# Reshaping an antibody interface on an adenylate-forming enzyme

The target was a class I adenylate-forming enzyme family protein from Actinomycetes, possibly a single domain of it: TKDADGYYTIVDRKKDLIIRGGYNVYPREVEEILYQHPAVAEAAVIGIQHAELGEEVGAAVALKPGAEVDPEELKNFVRDRLAAYKYPRSVWLVDALPKGPTGKILRRKVERSE

The starting binder was an antibody Fv: VH: DVQLQESGPSLVKPSQTLSLTCSVTGDSISYGFWSWIRKFPGNRLEYMGYVDEDGNKFYNPSLKSRISITRDTSKNQYYLDLNSVTTEDTATYYCANSNGLYWGQGTLVTVSA VL: DIVLTQSPATLSVTPGNSVSLSCRASQSVKDNLHWYQQKSHESPRLLIKYASERMSGIPSRFRGRGRGTRFRLSINSVETEDFGMYFCQQDHNKSPTFGGGTKLEIK

Predicted complex (target, then binder):
């Protein structure tokens, strides 16, 4: 674990890391790519329990008003821009993402609706 | 135990198609990523491409017009086809699993008239 | 399209001494940088994933560090079984690439 040099790594930061079949996937990295898509208003990337992989990458996405996009297009958008294990295999559209009192998206409250 | 084994010809003539098979035991190729990588004389490695669990493929742009990677999940095998080979394609070809933990032994393919 | 430049190309060392191998990326790969060892007539072996995570069974004398564009692999007290080729590899985007390699050889 730690820390002769005064800097440390917190080993149990599970909310900030998805481990997909031994690969590290950071939800924020995937979310940043999704925000580059012109139809996307909000996105939250989460780990989904998976029998073979431990976790799979999923994304809840709220679109901009009037926008329409196939979830497959959003998957491909990330696939074209990040390593192949990072793109979400499940993408579902939502009206709004859960938020805390400050207006920040509460990733831990996002639930798969599929 | 996961094992990968390359098979195919060791000698291919210029302009022909190089075709290799990777046979996988101990894991299903229906999950993860399954890659082809080659090592040239002079010890340079080149990542050629992969097939993912959804059947989507990535090909190295330097090979894009010549390379095809396919799979047969019922046989738990995946394949490399490299078209229009030249002597510059002489290399040791490896198959490897999705997290780099398991590699085949490698097969030397010589392209020569 | 992300170029990884490894230096030096060859590193000669007397067993027992320590070495440091460099890998520089043409653009940030964050921590998506992995180190492989390849000995003569063997397949590559993954040593370090994600810049600093040593794989199971890899001796503690191997240590990786770095983030972004600059990465190093250190080998403390080199042993005779350590000689061979070392490659860095990135998978930050959909196009994985390898560095050109560093040959570690006996001095």
């Amino acid at each position: 674990t730690k820390d002769a040099d005064g800097y440390y790594t917190i080993v149990d930061r599970k909310k900030d890391l998805i481990i997909r079949g031994g690969y590290n996937v950071y939800p924020r990295e995937v979310e940043e790519i999704l925000y580059q898509h012109p139809a996307v208003a909000e996105a939250a990337v989460i780990g989904i329990q998976h029998a073979e992989l431990g976790e799979e990458v999923g994304a809840a996405v709220a679109l901009k008003p009037g926008a329409e996009v196939d979830p497959e297009e959003l998957k491909n958008f990330v696939r074209d821009r990040l390593a192949a294990y990072k793109y979400p295999r499940s993408v579902w559209l939502v009206d709004a993402l859960p938020k805390g009192p400050t207006g920040k998206i509460l990733r831990r409250k996002v639930e798969r609706s599929e | 135990d996961v094992q990968l084994q390359e098979s195919g010809p060791s000698l291919v003539k210029p302009s022909q198609t190089l075709s290799l098979t990777c046979s996988v035991t101990g894991d299903s190729i229906s999950y993860g990523f399954w890659s082809w990588i080659r090592k040239f004389p002079g010890n340079r490695l080149e990542y050629m491409g992969y097939v993912d669990e959804d059947g989507n493929k990535f090909y190295n742009p330097s090979l894009k017009s010549r390379i095809s990677i396919t799979r047969d999940t019922s046989k738990n095998q995946y394949y490399l086809d490299l078209n229009s080979v030249t002597t510059e394609d002489t290399a040791t070809y490896y198959c490897a699993n999705s997290n780099g933990l398991y590699w085949g032994q490698g097969t030397l393919v010589t392209v020569s008239a | 399209d992300i170029v990884l430049t490894q230096s030096p190309a060859t590193l000669s060392v007397t067993p027992g001494n320590s070495v440091s191998l460099s890998c520089r990326a043409s653009q940030s790969v964050k921590d998506n940088l992995h180190w492989y060892q390849q000995k003569s007539h063997e397949s590559p072996r993954l040593l370090i994933k994600y810049a600093s995570e040593r794989m199971s069974g890899i001796p503690s004398r191997f240590r990786g560090r770095g983030r972004g564009t600059r990465f190093r692999l250190s080998i403390n007290s080199v042993e005779t079984e350590d000689f061979g080729m070392y490659f860095c590899q990135q998978d930050h985007n959909k196009s994985p690439t390898f560095g050109g390699g560093t040959k570690l050889e006996i001095k």

The site centred on a target loop bearing A83, A84, Y85, K86 and Y87. Around it lay the strand residues R20, Y23 and N24, the helix residues E29, R79 and D80, and further loop residues including Y26, E52 and R89.

Nothing here was measured: every structure and every effect on binding came from a computational model's assessment of the interface. Antibody residues are labelled heavy or light and numbered sequentially along each chain, and residues without a chain label belong to the target. Each mutant was built on the best design so far and compared with it.

## The first heavy-chain loop

The first mutant carried heavy F33I, in CDR-H1, where the phenylalanine had packed against target A84 and Y85. The substitution rendered the binder far more potent in the prediction and was kept. Isoleucine touched the same residues, while heavy S98 gained a hydrogen bond to Y23. A compact, branched hydrocarbon probably fitted this spot better than a broad ring.

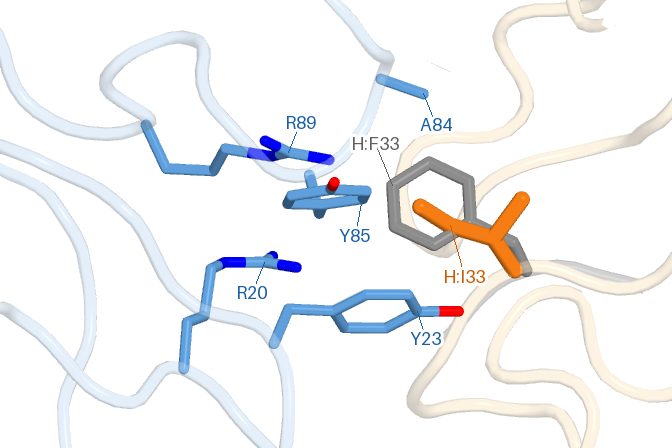
Heavy F33I near target Y23, A84 and Y85, with the old side chain gray, the new one orange and target residues blue. Only one of the repeated predictions is pictured each time, with dashes for its possible hydrogen bonds; the text follows the consensus of the predictions, so the two can differ.

Nearby, heavy Y31L replaced a tyrosine resting on target H50 and E52. The takeaway was that predicted binding improved, so this substitution was carried forward too. Leucine stayed against E52 but left H50. The ring was evidently dispensable, although the contacts did not explain the gain.

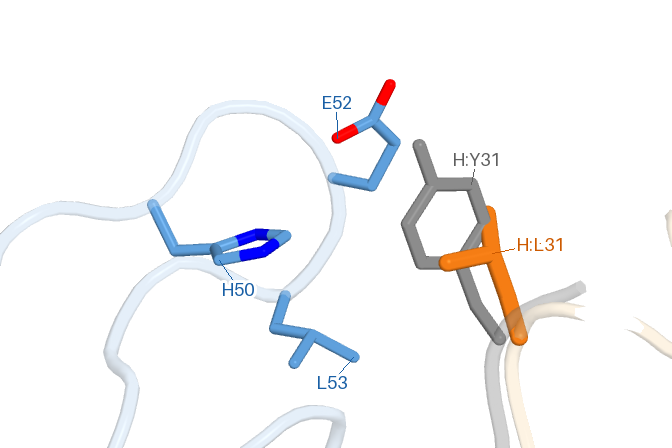
Heavy Y31L beside target H50, E52 and L53.

## The light chain around Y85

Light D91I, in CDR-L3, removed an aspartate that packed on target Y85 and hydrogen-bonded to it. Applied to the best design so far, it disfavored modelled binding. Isoleucine still packed there, but bonded only through its backbone. The light N32 bond to K86 and the heavy D54 salt bridge to R89 also disappeared. Y85 seemed to prefer a side chain that could pair with its hydroxyl.

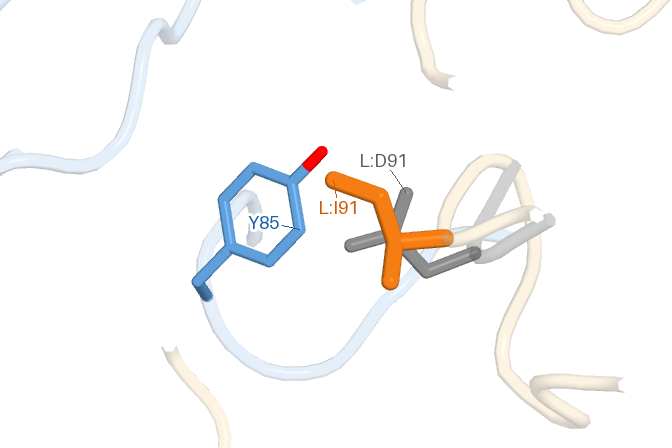
Light D91I beside target Y85.

In CDR-L1, light N32Y replaced an asparagine hydrogen-bonded to target Y85 and K86. This made the binder much less potent, as computed. The ring packed on Y26, Y85 and K86 and bonded to the N24 backbone. Other hydrogen bonds formed, but those from light K49 to the G22 backbone, light Y50 to Y85 and light E53 to N24 were lost. The added packing apparently could not make up for a disturbed polar network.

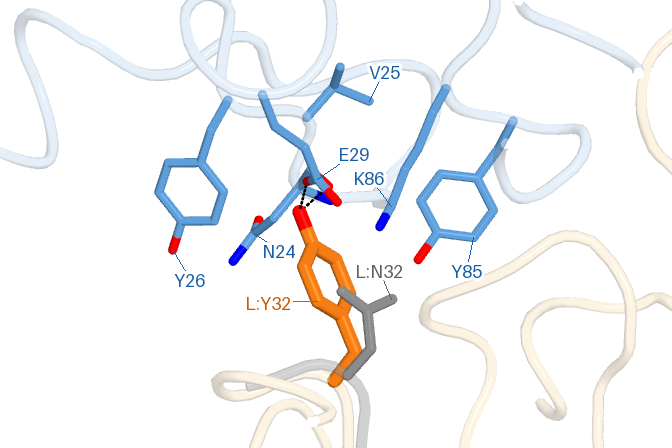
Light N32Y among target N24, Y26, Y85 and K86.

## The contact with A84

Heavy Y50W enlarged a CDR-H2 side chain that lay against target A84. Here, predicted binding deteriorated. Tryptophan reached no additional target residue. Heavy N56 gained a bond to R79, but light H92 lost its backbone bond to K86, and heavy E53 sat near the similarly charged target E56. The larger ring may have nudged the interface out of register.

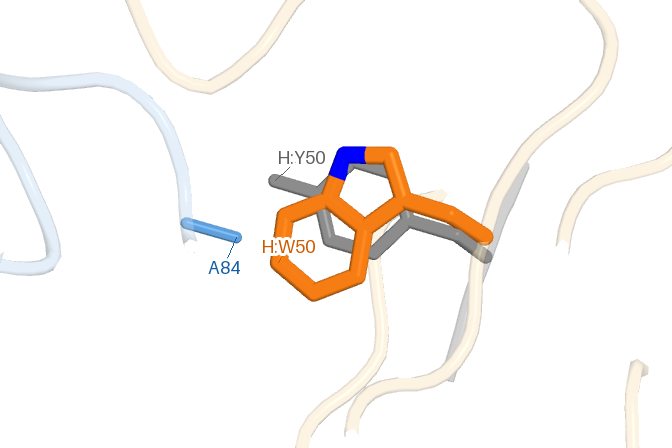
Heavy Y50W beside target A84.

The next mutant paired heavy Y50T, at that same A84 contact, with light K30V, which replaced a lysine salt-bridged to target E29. Together they disfavored binding in the model. Threonine only grazed A84, and valine found no lasting partner. Heavy F58 came to rest on R79, while heavy D54 lost its links to Y87 and R89. Either the reduced packing or the missing charge pair could have been responsible.

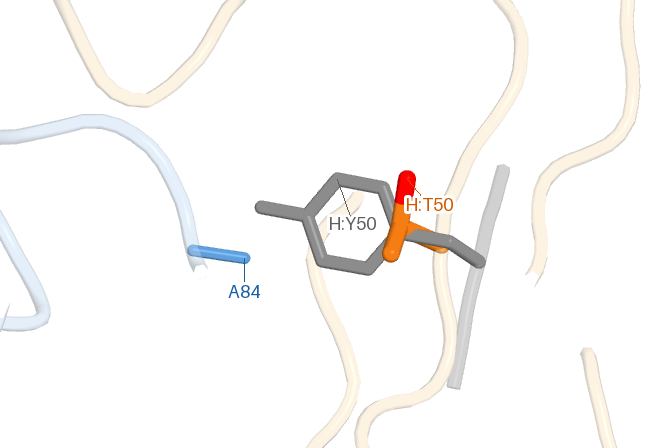
Heavy Y50T beside target A84.

## The central loop and its flanks

Heavy I33L and light D91T together altered the isoleucine on target A84 and Y85 and the aspartate bonded to Y85. The pair left the binder far less potent by prediction. The model could not place the antibody with confidence, so there were no reliable contacts to interpret. Both substitutions looked modest, but their separate effects remained unknown.

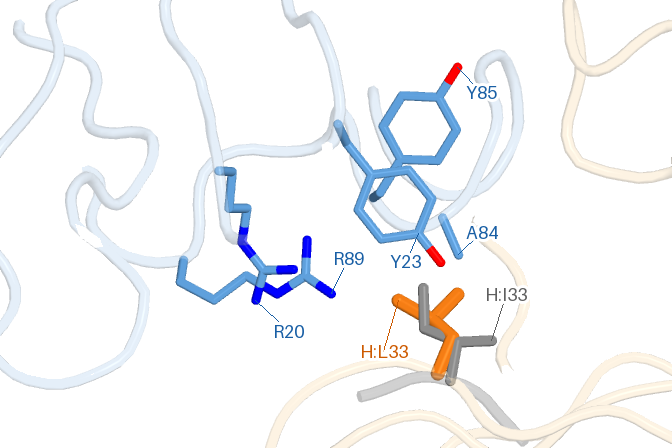
Heavy I33L near target Y23, A84 and Y85.

Heavy N56D changed an asparagine that packed on target R79 and bonded to Y87. It came with light N93M, at a position only brushing R81, L82 and A83. The computed result was a steep decline in binding, again without a dependable structure. Aspartate cannot donate a hydrogen bond as asparagine can, and it added to an already acidic CDR-H2, but the methionine might equally have been the cause.

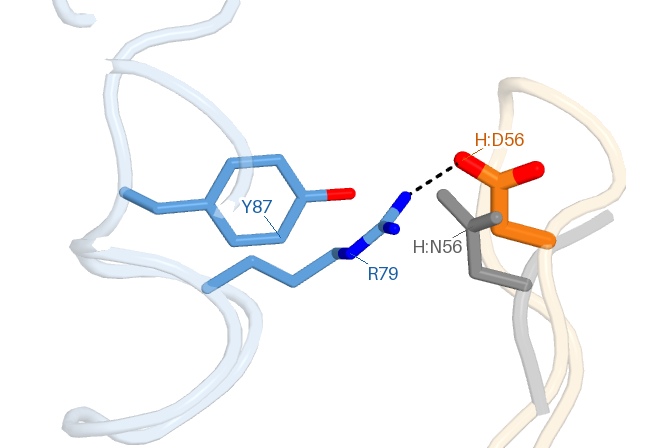
Heavy N56D beside target R79 and Y87.

Light Y50R, in CDR-L2, replaced a tyrosine that packed on target N24 and hydrogen-bonded to its backbone and to Y85. This substitution strongly disfavored predicted binding. Arginine instead packed on and bonded to Y26, which lost its bond with light D31, and heavy D54 let go of Y87 and R89. The flexible, charged side chain probably could not stand in for a rigid ring linking N24 and Y85.

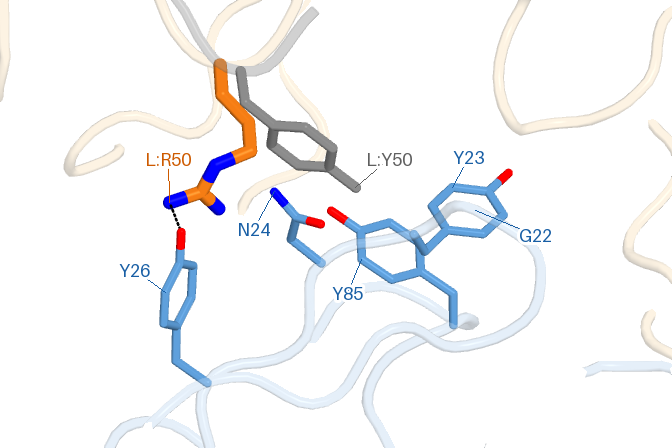
Light Y50R among target N24, Y26 and Y85.

Heavy I33T put threonine in place of the isoleucine packed on target A84 and Y85. The binder became much less potent in the model, and no trustworthy arrangement of the complex emerged. Threonine branches as isoleucine does but is shorter and polar, which suggested that branching alone was insufficient.

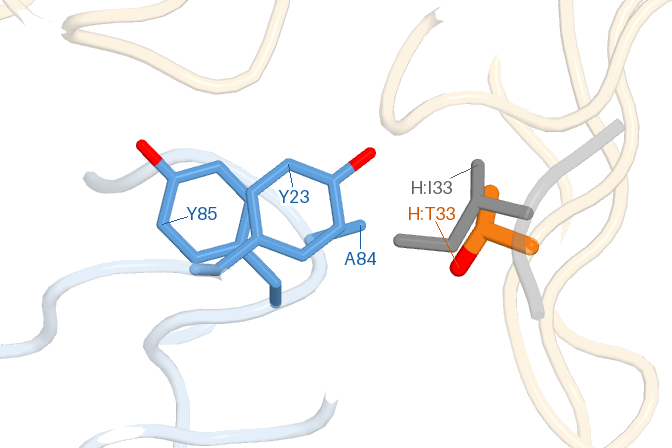
Heavy I33T near target Y23, A84 and Y85.

## Basic residues of the target

Heavy E53Y replaced a glutamate salt-bridged to target R20 and R89, while light H92R changed a residue whose backbone bonded to K86. For this pair, predicted binding deteriorated sharply. Tyrosine packed on both arginines and made a backbone bond to R89, but could not offset their charge. The new arginine paired with E29 yet lay close to the positive K86. Lost attraction and added repulsion were both plausible causes, and a fresh salt bridge from heavy D54 to K75 did not compensate.

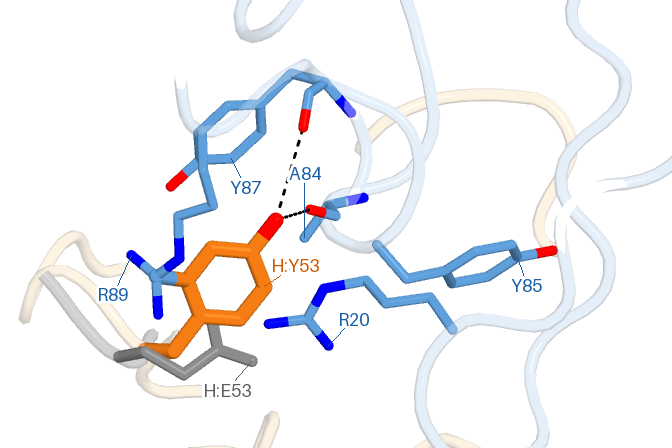
Heavy E53Y near target R20, Y87 and R89.

## Side chains facing Y85

Heavy I33F restored the original ring at the contact with target A84 and Y85, now alongside heavy L31. The reversion heavily disfavored modelled binding. Phenylalanine touched Y23 as well as A84 and Y85, and heavy E53 again approached target E56. As in the first mutant, fit appeared to matter more than bulk.

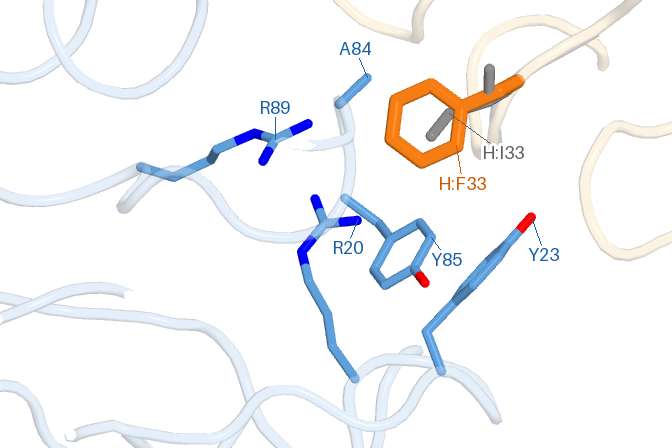
Heavy I33F near target Y23, A84 and Y85.

Light D91L offered another hydrocarbon in place of the aspartate bonded to target Y85. It rendered the binder far less potent, according to the prediction. Leucine packed on Y85 with no hydrogen bond, and heavy D54 lost its links to Y87 and R89. Like isoleucine, it pointed to a need for a polar partner here.

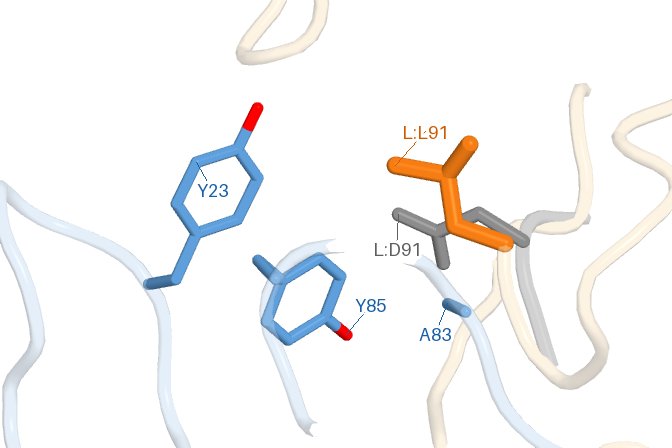
Light D91L near target Y23, A83 and Y85.

Light N32L exchanged the amide bonded to target Y85 and K86 for a nonpolar group of similar size. Computed binding fell steeply, and the antibody's placement became uncertain. Because the size changed little, the loss suggested that asparagine's hydrogen bonding mattered, beyond its simply being smaller than tyrosine.

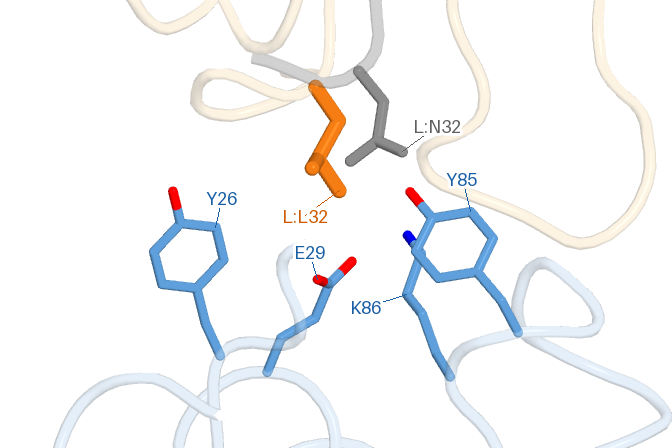
Light N32L among target Y26, Y85 and K86.

Heavy I33H and light N32F then put rings at both the A84 and Y85 packing site and the position bonded to Y85 and K86. The combination greatly disfavored predicted binding. Histidine still touched A84 and Y85, while phenylalanine lay against Y26, E29 and K86 without the asparagine's bonds. Rings had fared poorly at each position alone, so both may have contributed.

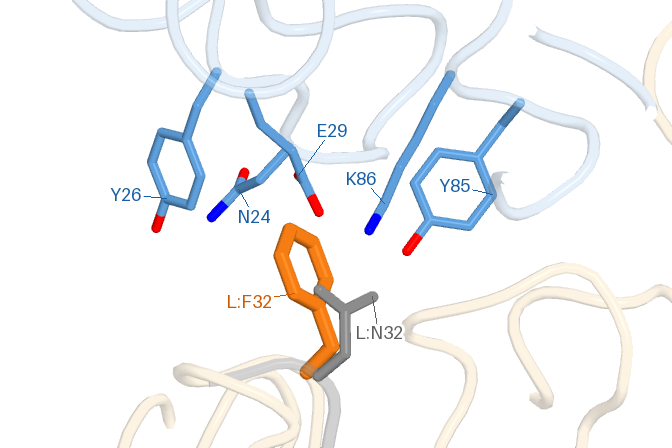
Light N32F among target Y26, E29, Y85 and K86.

## CDR-H3 and its surroundings

Heavy E53D shortened the acid salt-bridged to target R20 and R89, and heavy S98Y replaced the CDR-H3 serine bonded to Y23. This mutant was predicted to be more potent, and both substitutions were kept. Aspartate retained the salt bridges, though close to target E56. Tyrosine packed on Y23, A84 and Y85 and bonded to the A84 backbone, and heavy D52 gained packing on Y87.

The improvement came despite the loss of links from heavy D54 to R89, light D31 to Y26 and light H92 to K86, so those were apparently not essential. Filling space beside the central loop was an appealing explanation, but neither substitution was tested alone.

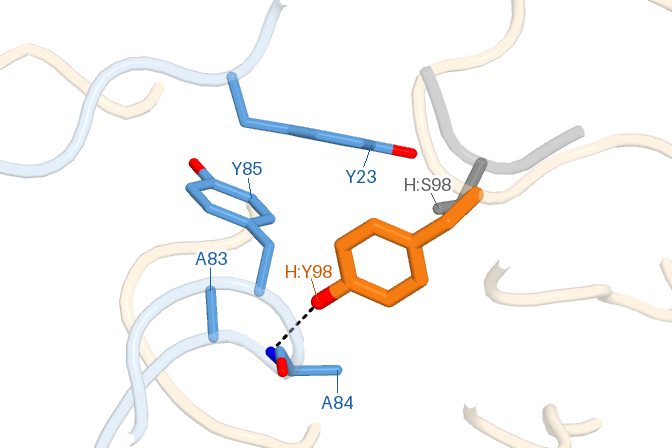
Heavy S98Y among target Y23, A83, A84 and Y85.

Heavy N56E changed the asparagine touching target R79 and Y87, while heavy Y98F removed the hydroxyl from the ring lying on Y23, A84 and Y85. The takeaway was weaker modelled binding. Glutamate formed a salt bridge with R79 but lacked the bond to Y87. Phenylalanine kept Y23 and Y85 but lost A84, and light E53 released N24. Any of these losses might have outweighed the added charge pairing.

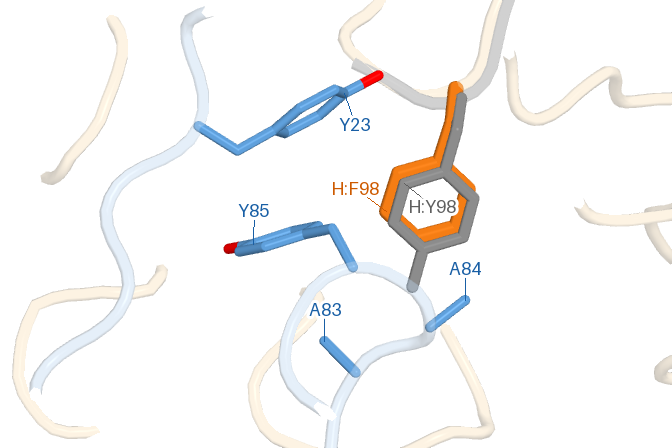
Heavy Y98F among target Y23, A83, A84 and Y85.

Light D91I was tried again in this newer background, where the aspartate packed on target A83 and Y85 and bonded to Y85. This time it strongly disfavored predicted binding. Isoleucine retained only the packing on Y85, and light K94 lost its salt bridge to D80. The aspartate's polar contact seemed to matter in both settings.

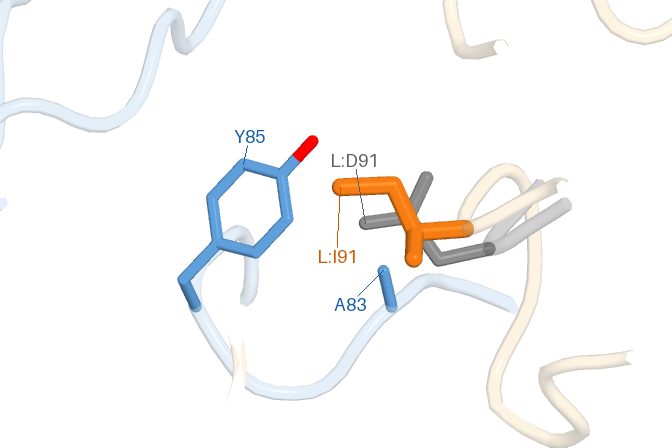
Light D91I beside target A83 and Y85.

## What this target wants from a binder

The best design overall carried heavy Y31L, F33I, E53D and S98Y with an unchanged light chain. Its interface was modelled with confidence, and it was predicted to bind far better than the starting antibody.

Its sequence was: VH: DVQLQESGPSLVKPSQTLSLTCSVTGDSISLGIWSWIRKFPGNRLEYMGYVDDDGNKFYNPSLKSRISITRDTSKNQYYLDLNSVTTEDTATYYCANYNGLYWGQGTLVTVSA VL: DIVLTQSPATLSVTPGNSVSLSCRASQSVKDNLHWYQQKSHESPRLLIKYASERMSGIPSRFRGRGRGTRFRLSINSVETEDFGMYFCQQDHNKSPTFGGGTKLEIK

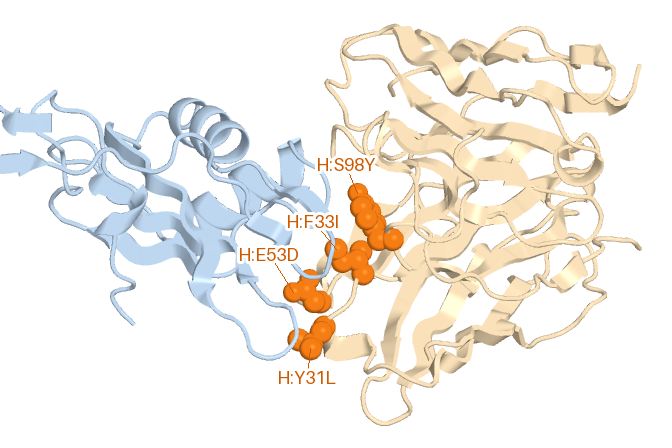
The whole final complex, with the target pale blue, the binder pale orange and side chains that differ from the start as orange spheres.

The predictions favored two kinds of chemistry around target A84 and Y85. The heavy chain supplied fitted packing, with isoleucine at heavy 33, tyrosine at heavy 50 and, as part of a paired change, tyrosine at heavy 98. The light chain supplied hydrogen bonds to Y85 through light N32, Y50 and D91, none of which tolerated the replacements tried.

Farther out, the favored design had leucine at heavy 31 against E52. It also kept an acid at heavy 53 for R20 and R89, asparagine at heavy 56 for Y87, and lysine at light 30 for E29, although those three positions were only varied in pairs.

The predictions argued against phenylalanine or threonine at heavy 33, tryptophan at heavy 50, arginine at light 50, and hydrophobic or bulky replacements at light 32 and 91. Above all, they favored keeping the polar network around Y85 intact over trading it for extra packing.